Student: The target is a cupin type-2 domain-containing protein from Planctomycetia, or possibly one domain of it. The site spans several strands and neighboring loops, and the design is a helical minibinder of 74 residues.

The target sequence is: MTQSYAEAGEVIDVGPLGDALESTKTTTLVKTDDLEIIRLILKAGKSLPSHTAQGILIIQCLEGRVRFKALGKEHELTTGQLLHLPDKAPHAVECLEPAALLLTIIHSRNPTPPMNEVDEASEESFPASDPPAWTGTKGS

The starting binder is: SNEFERELNAFKAFVRTELRKAGPRTEKEFNRFMDRMYEVAEKDYDPDLVVHMGPIKQEMYPIFRRMAKAAAQQ

This is the structural model for those sequences.
Amino acid sequence: MTQSYAEAGEVIDVGPLGDALESTKTTTLVKTDDLEIIRLILKAGKSLPSHTAQGILIIQCLEGRVRFKALGKEHELTTGQLLHLPDKAPHAVECLEPAALLLTIIHSRNPTPPMNEVDEASEESFPASDPPAWTGTKGS
Amino acid sequence: SNEFERELNAFKAFVRTELRKAGPRTEKEFNRFMDRMYEVAEKDYDPDLVVHMGPIKQEMYPIFRRMAKAAAQQ
């Protein structure tokens, strides 16, 4: 109850941090059921290992330079460049020059991707009547 | 890089332990629990861990569901 994320319609300044870059820490700017926006601050040499986002990922380099690996390719991203990845695409980042990245994660509301999880629990009919976030689940 | 992964693994173990203690029964309670873990990551661990919170939440979700199902059948 304690994070102060930006509210709908509130202006967020994501301009270059410049001299403040290396004293700024990673901050979540927006976090709702449908969306996350994170300003990720990386020091030169820092690497984040391969992982997935829970949704479509848009990654934009606000300043600095990173090596980004996904979909069998490597790219260097620098100021003003972005790319997007589909849901659950593995990706990794290596910081080459101190960087700020803007990550936007658009969560899926369509239950089709979670259907495999439901199928894995074949008697998964939840006895509780409360639905998962994806659904108006008929309590089973 | 190994330092980040070690901290990630320590954080996941912490989340798993706290999940079993908190015992959320509904989706709303589970979401609130995970929001609290998000804050813990930001304040007490490496804040870059927040990019892993989606996968962590997905990993914890089936544990939550099994616990909630078991509690309902008590």
């Amino acid at each position: 109850m304690t994070q102060s994320y930006a509210e709908a319609g509130e202006v967020i300044d994501v301009g270059p941090l410049g001299d403040a870059l290396e004293s700024t820490k990673t901050t979540t700017l927006v976090k709702t059921d449908d969306l996350e926006i994170i300003r990720l601050i990386l020091k030169a040499g820092k690497s984040l290992p391969s992982h997935t986002a829970q949704g479509i990922l848009i990654i934009q380099c606000l300043e600095g330079r990173v090596r980004f690996k996904a979909l069998g390719k490597e790219h260097e991203l620098t100021t003003g460049q972005l790319l997007h990845l589909p849901d659950k695409a593995p990706h990794a980042v290596e910081c080459l020059e101190p960087a700020a990245l803007l990550l936007t994660i658009i969560h899926s509301r369509n239950p089709t991707p979670p259907m495999n999880e439901v199928d894995e629990a074949s008697e998964e009919s939840f006895p509780a009547s409360d639905p998962p976030a994806w659904t108006g689940t008929k309590g089973s | 890089s190994n330092e980040f992964e070690r901290e990630l693994n320590a954080f996941k173990a912490f989340v798993r332990t706290e999940l079993r203690k908190a015992g959320p029964r509904t989706e709303k309670e589970f979401n609130r629990f995970m929001d609290r873990m998000y804050e813990v990551a930001e304040k007490d661990y490496d804040p870059d861990l927040v990019v892993h919170m989606g996968p962590i939440k997905q990993e914890m979700y089936p544990i939550f569901r099994r616990m909630a199902k078991a509690a309902a059948q008590q």

Tutor: All the structures and binding effects here are computed estimates that only experiments could confirm.

Student: Would one expect the binder's D48Q variant to bind less well than the starting design?

Tutor: No, comparable binding is expected. In helix 3, D48 hydrogen-bonds to target T26, rests against L40 and forms a salt bridge with K46. Glutamine stays in touch with T26 and L40, and hydrogen-bonds to K46 and the I41 backbone. These neutral bonds may make up for the lost charge pair. The starting design stays.

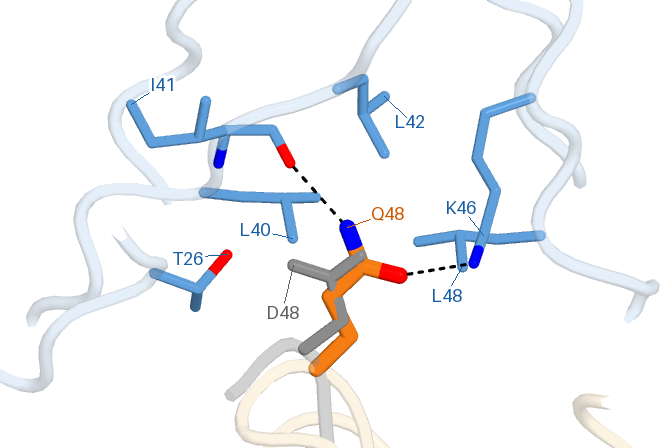
D48Q near target T26, L40, I41 and K46, with the old side chain gray, the new one orange and target residues blue. Only one of the repeated predictions is pictured each time, with dashes for its possible hydrogen bonds; the discussion ignores those that don't recur across predictions.

Student: Could you tell me whether E39L makes it a weaker binder?

Tutor: Not weaker, just equivalent in the predictions. E39, in helix 2, touches target Q3 and hydrogen-bonds to the M1 backbone. Leucine keeps only the Q3 contact, so that bond seems dispensable. The swap isn't kept.

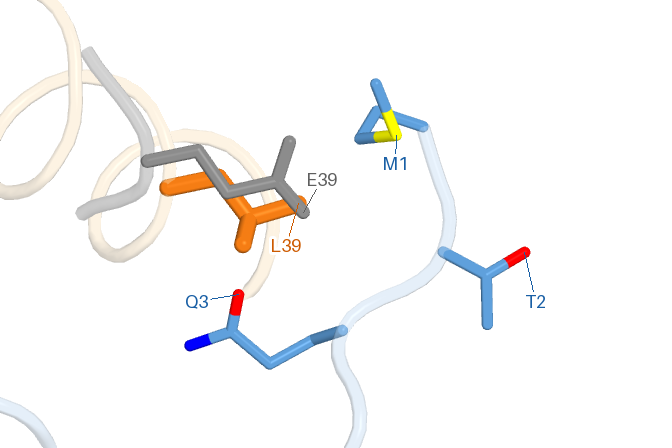
E39L beside target M1, T2 and Q3.

Student: Does the E27P candidate bind less well than the best design so far?

Tutor: No, it is predicted to bind just as well. Neither glutamate nor proline makes a lasting target contact from this helix 2 position. Proline often disrupts helices, but appears tolerated here. E27 stays.

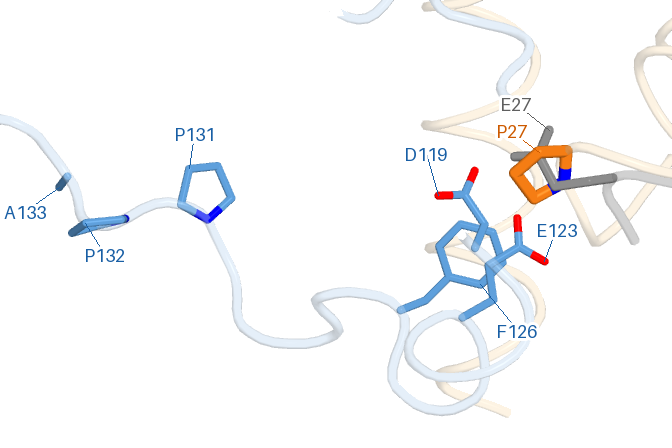
E27P with target D119, E123, F126 and P131.

Student: Is Y38H deleterious to binding?

Tutor: No, it is predicted to be highly advantageous. Y38, in helix 2, hydrogen-bonds to target T28 and lies against T28 and K31. The smaller histidine keeps the hydrogen bond and the K31 contact. As the binder shifts, its E5 leaves target P49, while its E42 settles against target T27 and T28 and bonds to the T28 backbone. A smaller ring plausibly lets the helix fit this strand more closely. This becomes the best design so far.

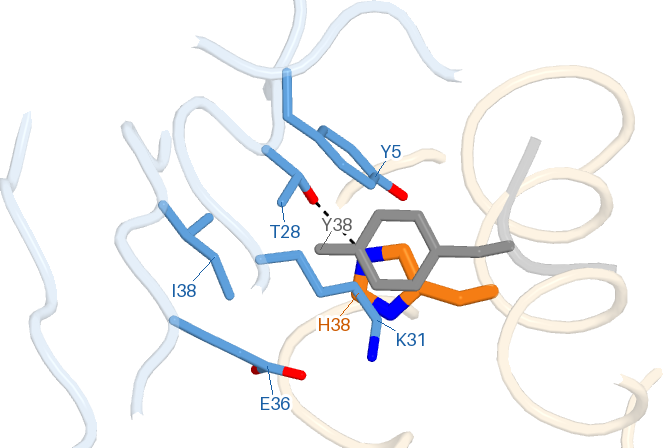
Y38H among target Y5, T28, K31, E36 and I38.

Student: With H38 in place, is the E27K candidate a stronger binder?

Tutor: No, it is computed to be equivalent, and isn't kept. Position 27 still has no persistent partner after the charge reversal. Binder R65 loses contact with target E120, at no evident cost.

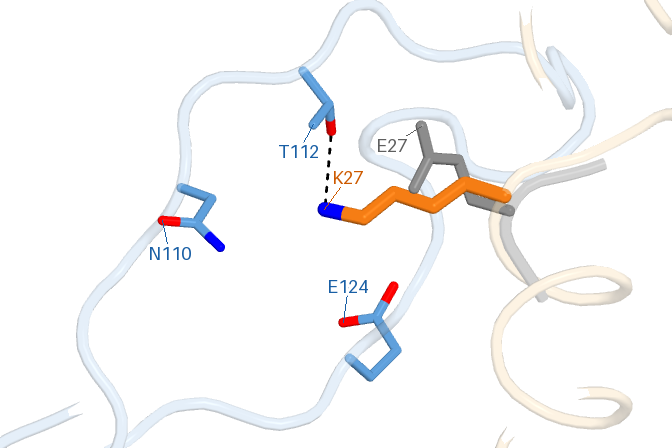
E27K with target N110, T112 and E124.

Student: Would one expect D35Y to bind less well than the best design so far?

Tutor: Yes, it is expected to bind much less well. D35, in helix 2, forms a salt bridge with target K31. Tyrosine leans on target Y5 and K31 but cannot pair with the lysine's charge. Binder R65 also leaves target E120, but that happens harmlessly with E27K, so the lost salt bridge or the added bulk is the likelier cause. D35 stays.

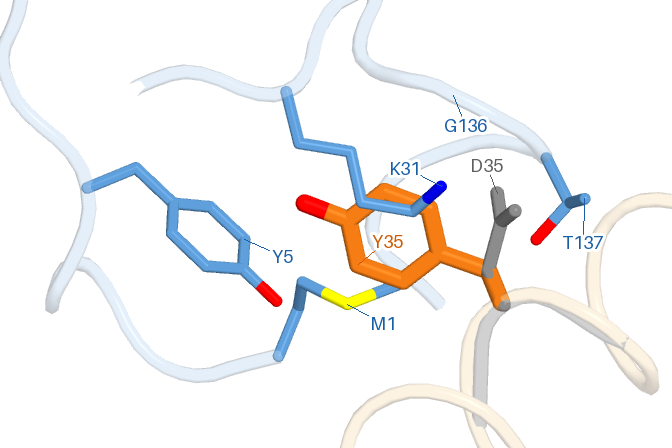
D35Y near target Y5 and K31, with the old binder laid onto the new pose.

Student: I wonder whether P55Q makes this a weaker binder.

Tutor: Not weaker; stronger, in fact, by prediction. P55, in helix 3, simply rests against target T52. Glutamine hydrogen-bonds to both the side chain and backbone of T52 and lies against target H51. Binder V51 also reaches target L103, while binder R65 lets go of target E120. This target loop seems to reward hydrogen bonds that proline's side chain cannot offer. Q55 is carried forward with H38.

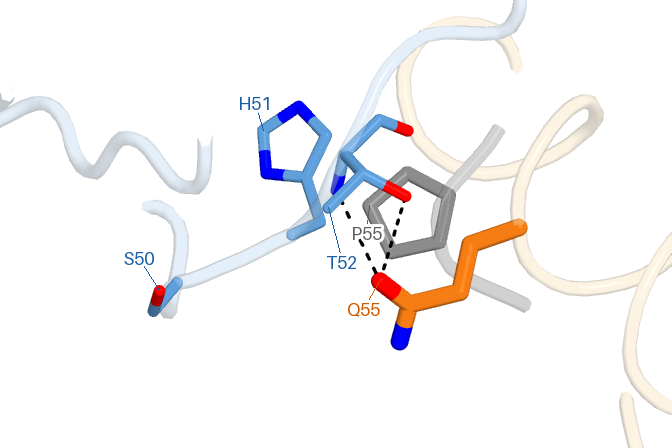
P55Q beside target S50, H51 and T52.

Student: Does Q55S bind less well than that design?

Tutor: No, just as well, as modelled. Serine gives up the contact with target H51 but keeps the hydrogen bonds to T52. That points to the bonds, more than side-chain length, as the useful feature. Q55 stays.

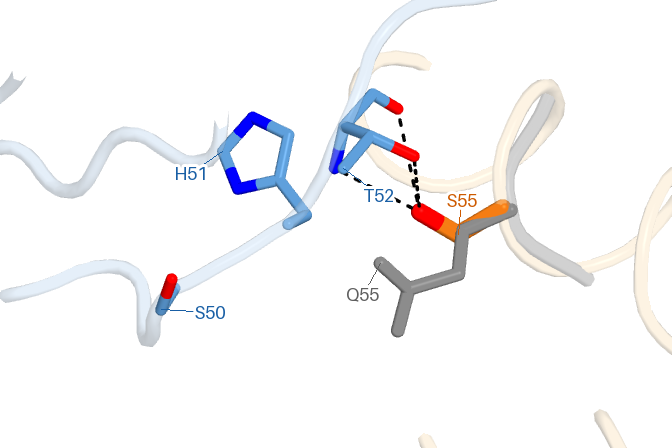
Q55S beside target S50, H51 and T52.

Student: Is F4V deleterious to binding?

Tutor: Yes, it is predicted to be deleterious. From helix 1, F4 spreads across target K46, L48 and P49, whereas valine reaches only P49. Binder H52 also loses target P49, and binder Q55 loses target H51. Valine is hydrophobic but probably too small to cover this patch, so F4 stays.

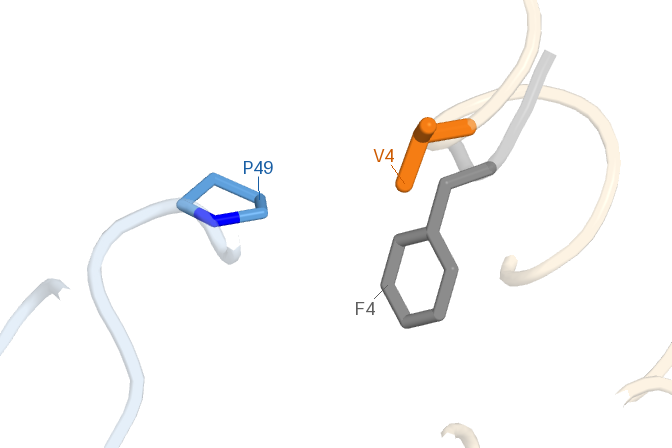
F4V near target P49, with the old binder laid onto the new pose.

Student: Is the R16M candidate a stronger binder than the best design so far?

Tutor: No, the prediction is equivalent binding. Neither side chain engages the target consistently from this helix 1 position, which fits the lack of change. R16 stays.

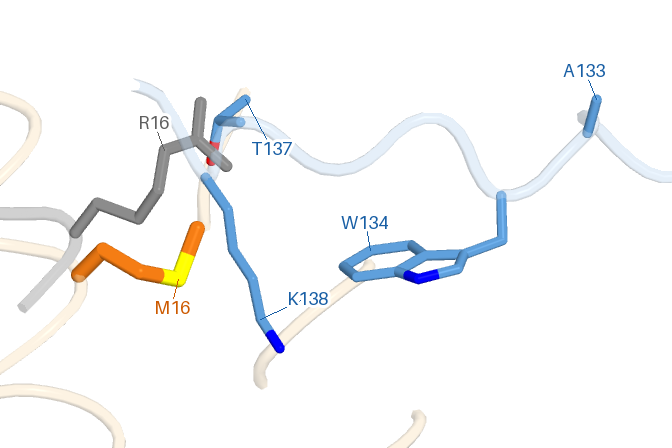
R16M with target A133, W134, T137 and K138.

Student: Is F4N expected to bind less well than the best design so far?

Tutor: Yes, the predicted binding is weaker. Asparagine trades the ring's packing for hydrogen bonds to target K46 and the S47 backbone. Binder P47 gains a contact with target K25, but binder V51, H52 and Q55 all lose some packing. Together with valine's result, this suggests that position 4 needs a broad nonpolar surface, which the new hydrogen bonds don't replace. The swap is dropped.

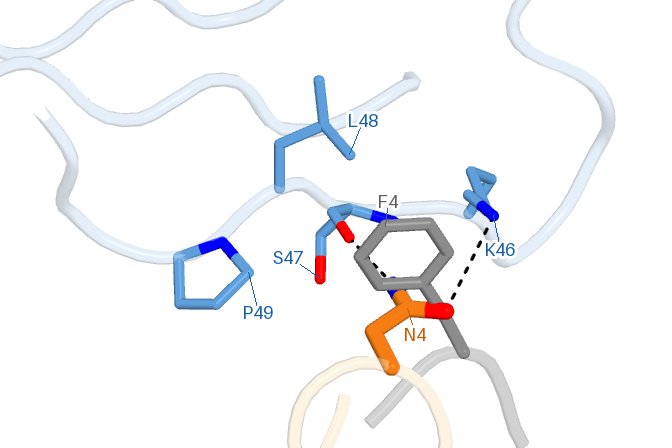
F4N beside target K46, S47, L48 and P49.

Student: Might you tell me if P47Y makes a weaker binder?

Tutor: Yes, a far weaker one in the predictions. P47, at the start of helix 3, sits against target T26. With tyrosine, the binder can't be placed reliably, so there are no new contacts to interpret. The ring may be too bulky, though that is a guess. P47 stays.

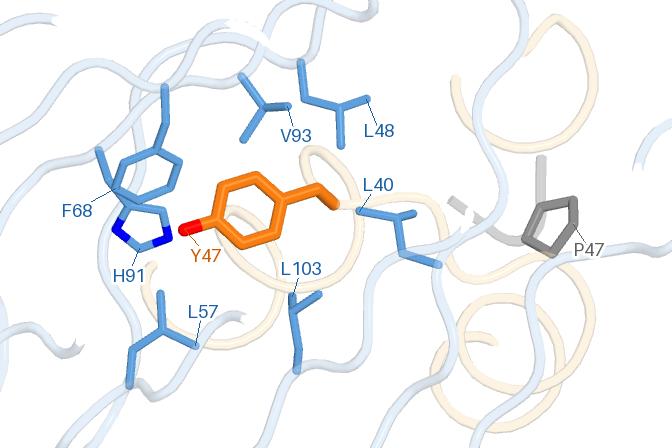
P47Y laid onto the earlier design's pose, with target L40, L48, H91 and L103 among the residues drawn.

Student: Does the L8F candidate bind less well than the best design so far?

Tutor: Yes, it is computed to bind less well. Neither residue holds a target contact from this helix 1 position, yet the binder shifts. Its Q58 gains a hydrogen bond to target Q54, its H52 leaves target P49, and its Q55 loses the bond to the side chain of target T52. The larger residue may act indirectly, by altering how the helices sit. L8 stays.

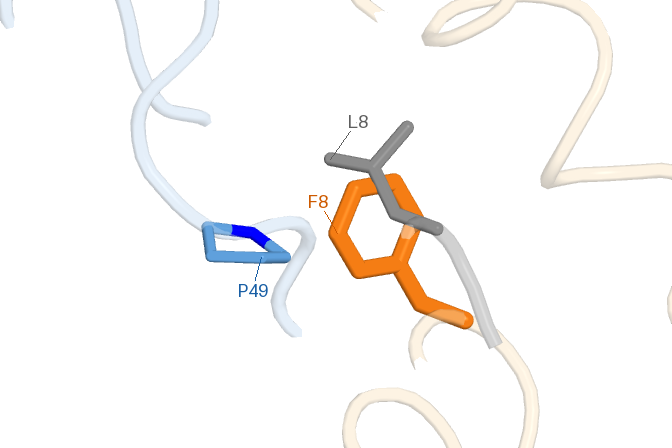
L8F with target P49.

Student: Is H52V deleterious to binding?

Tutor: No, it is predicted to be advantageous. H52, in helix 3, touches target P49 and H51. Valine keeps only H51, but its binder neighbor V51 now reaches target I38. The compact side chain may let the helix settle onto the hydrophobic strand surface. V52 joins H38 and Q55 in the best design so far.

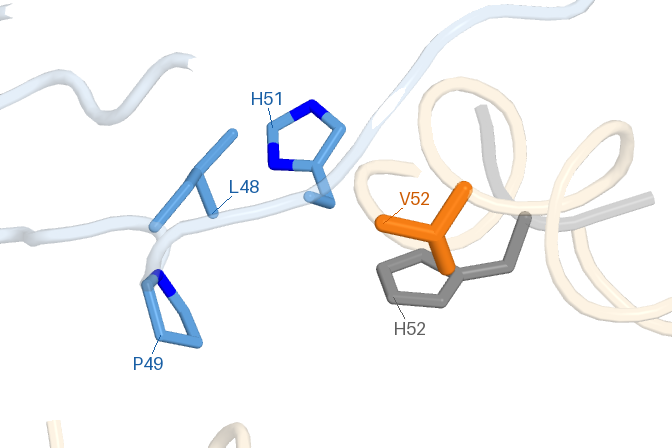
H52V beside target L48, P49 and H51.

Student: Is the R25E candidate a stronger binder than that?

Tutor: No, it is predicted to be far weaker. R25 lies in a binder loop with no regular target partner, and the glutamate version has no dependable placement on the target. The contacts don't explain this, although reversing a charge could disturb the binder's own structure. R25 stays.

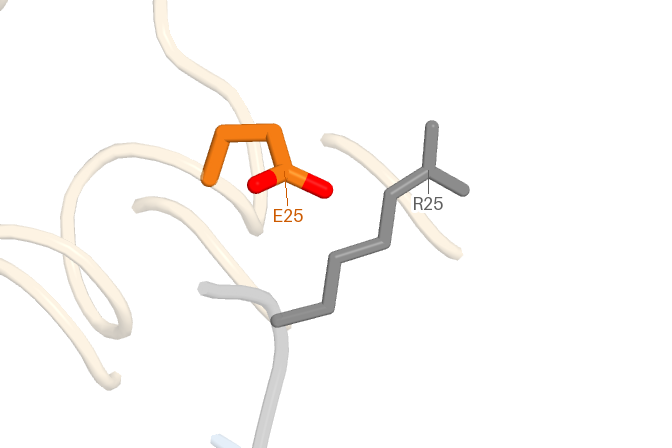
R25E laid onto the earlier design's pose, with no target residue close enough to draw.

Student: Would one expect P47A to bind less well than the best design so far?

Tutor: No, comparable binding is expected. Alanine rests on target T26 as proline does, and binder E39 picks up a contact with target M1. Proline's rigid ring therefore seems unnecessary, but with no gain, P47 stays.

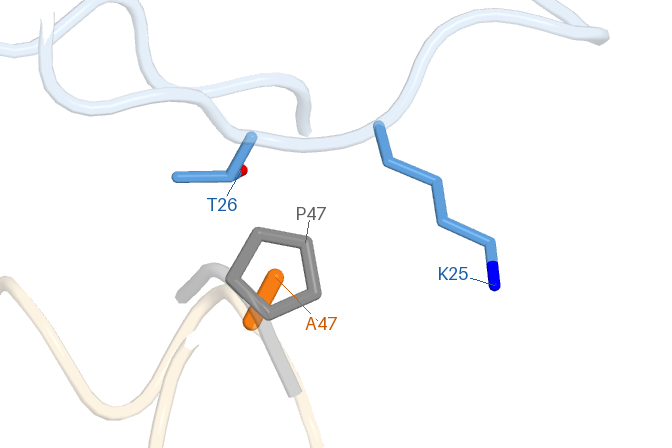
P47A beside target K25 and T26.

Student: I wonder if E5M makes this a weaker binder.

Tutor: Not weaker, just equivalent, as modelled. Glutamate and methionine both touch target P49 from helix 1, so the charge appears to matter little here. E5 stays.

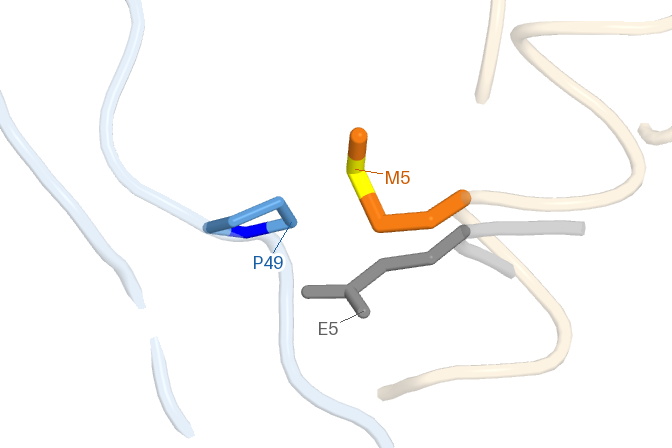
E5M beside target P49.

Student: Does the P47S candidate bind less well than the best design so far?

Tutor: No, it is predicted to bind just as well. Serine keeps the contact with target T26 and adds a hydrogen bond to its backbone, without evident benefit. Since alanine and serine are tolerated and tyrosine isn't, small size probably counts more than polarity. The swap isn't kept.

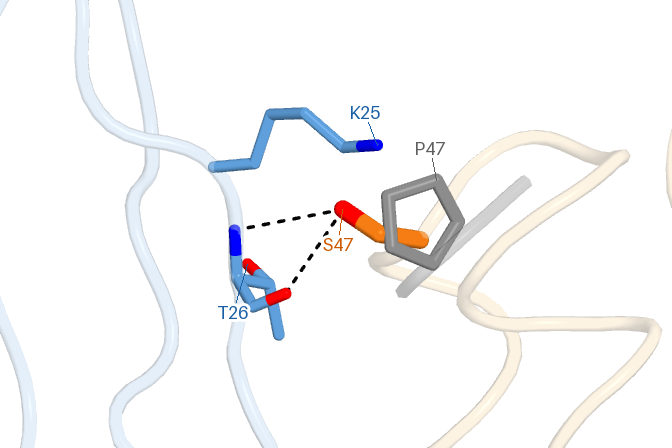
P47S beside target K25 and T26.

Student: Which design is best overall?

Tutor: The one carrying Y38H/H52V/P55Q, which is predicted to bind far better than the start.

Its sequence is: SNEFERELNAFKAFVRTELRKAGPRTEKEFNRFMDRMHEVAEKDYDPDLVVVMGQIKQEMYPIFRRMAKAAAQQ

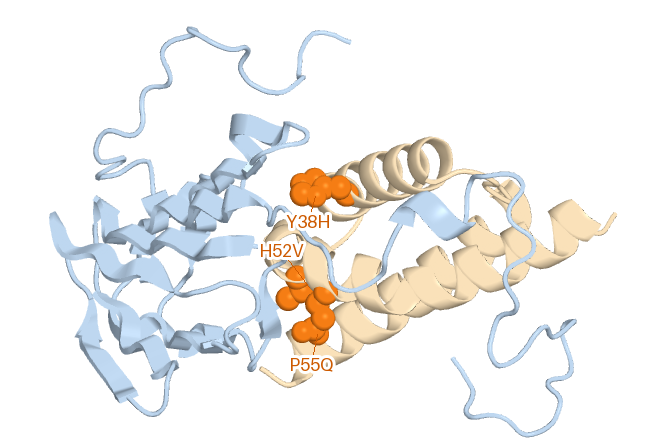
The final complex, with the target pale blue, the binder pale orange and the Y38H/H52V/P55Q side chains as orange spheres.

Student: So what does this target want from a binder?

Tutor: Along helix 2, the predictions favor aspartate at 35 to pair with target K31, and histidine over tyrosine at 38, which joins binder E42 in bonding to target T28. In helix 1, they favor a broad hydrophobic ring at 4, covering target K46, L48 and P49.

In helix 3, they favor a small residue at 47, a compact valine at 52, and glutamine or serine at 55 to hydrogen-bond with target T52. Binder V50 and V51 together cover the target's hydrophobic I38, L40 and L103, and binder D46 and D48 pair with target K46. Of those binder positions only 48 is varied, and glutamine serves equally well there.

The predictions argue against tyrosine at 35 or 47 and against shrinking F4. They also disfavor L8F and R25E, so a position without target contacts isn't automatically free to change.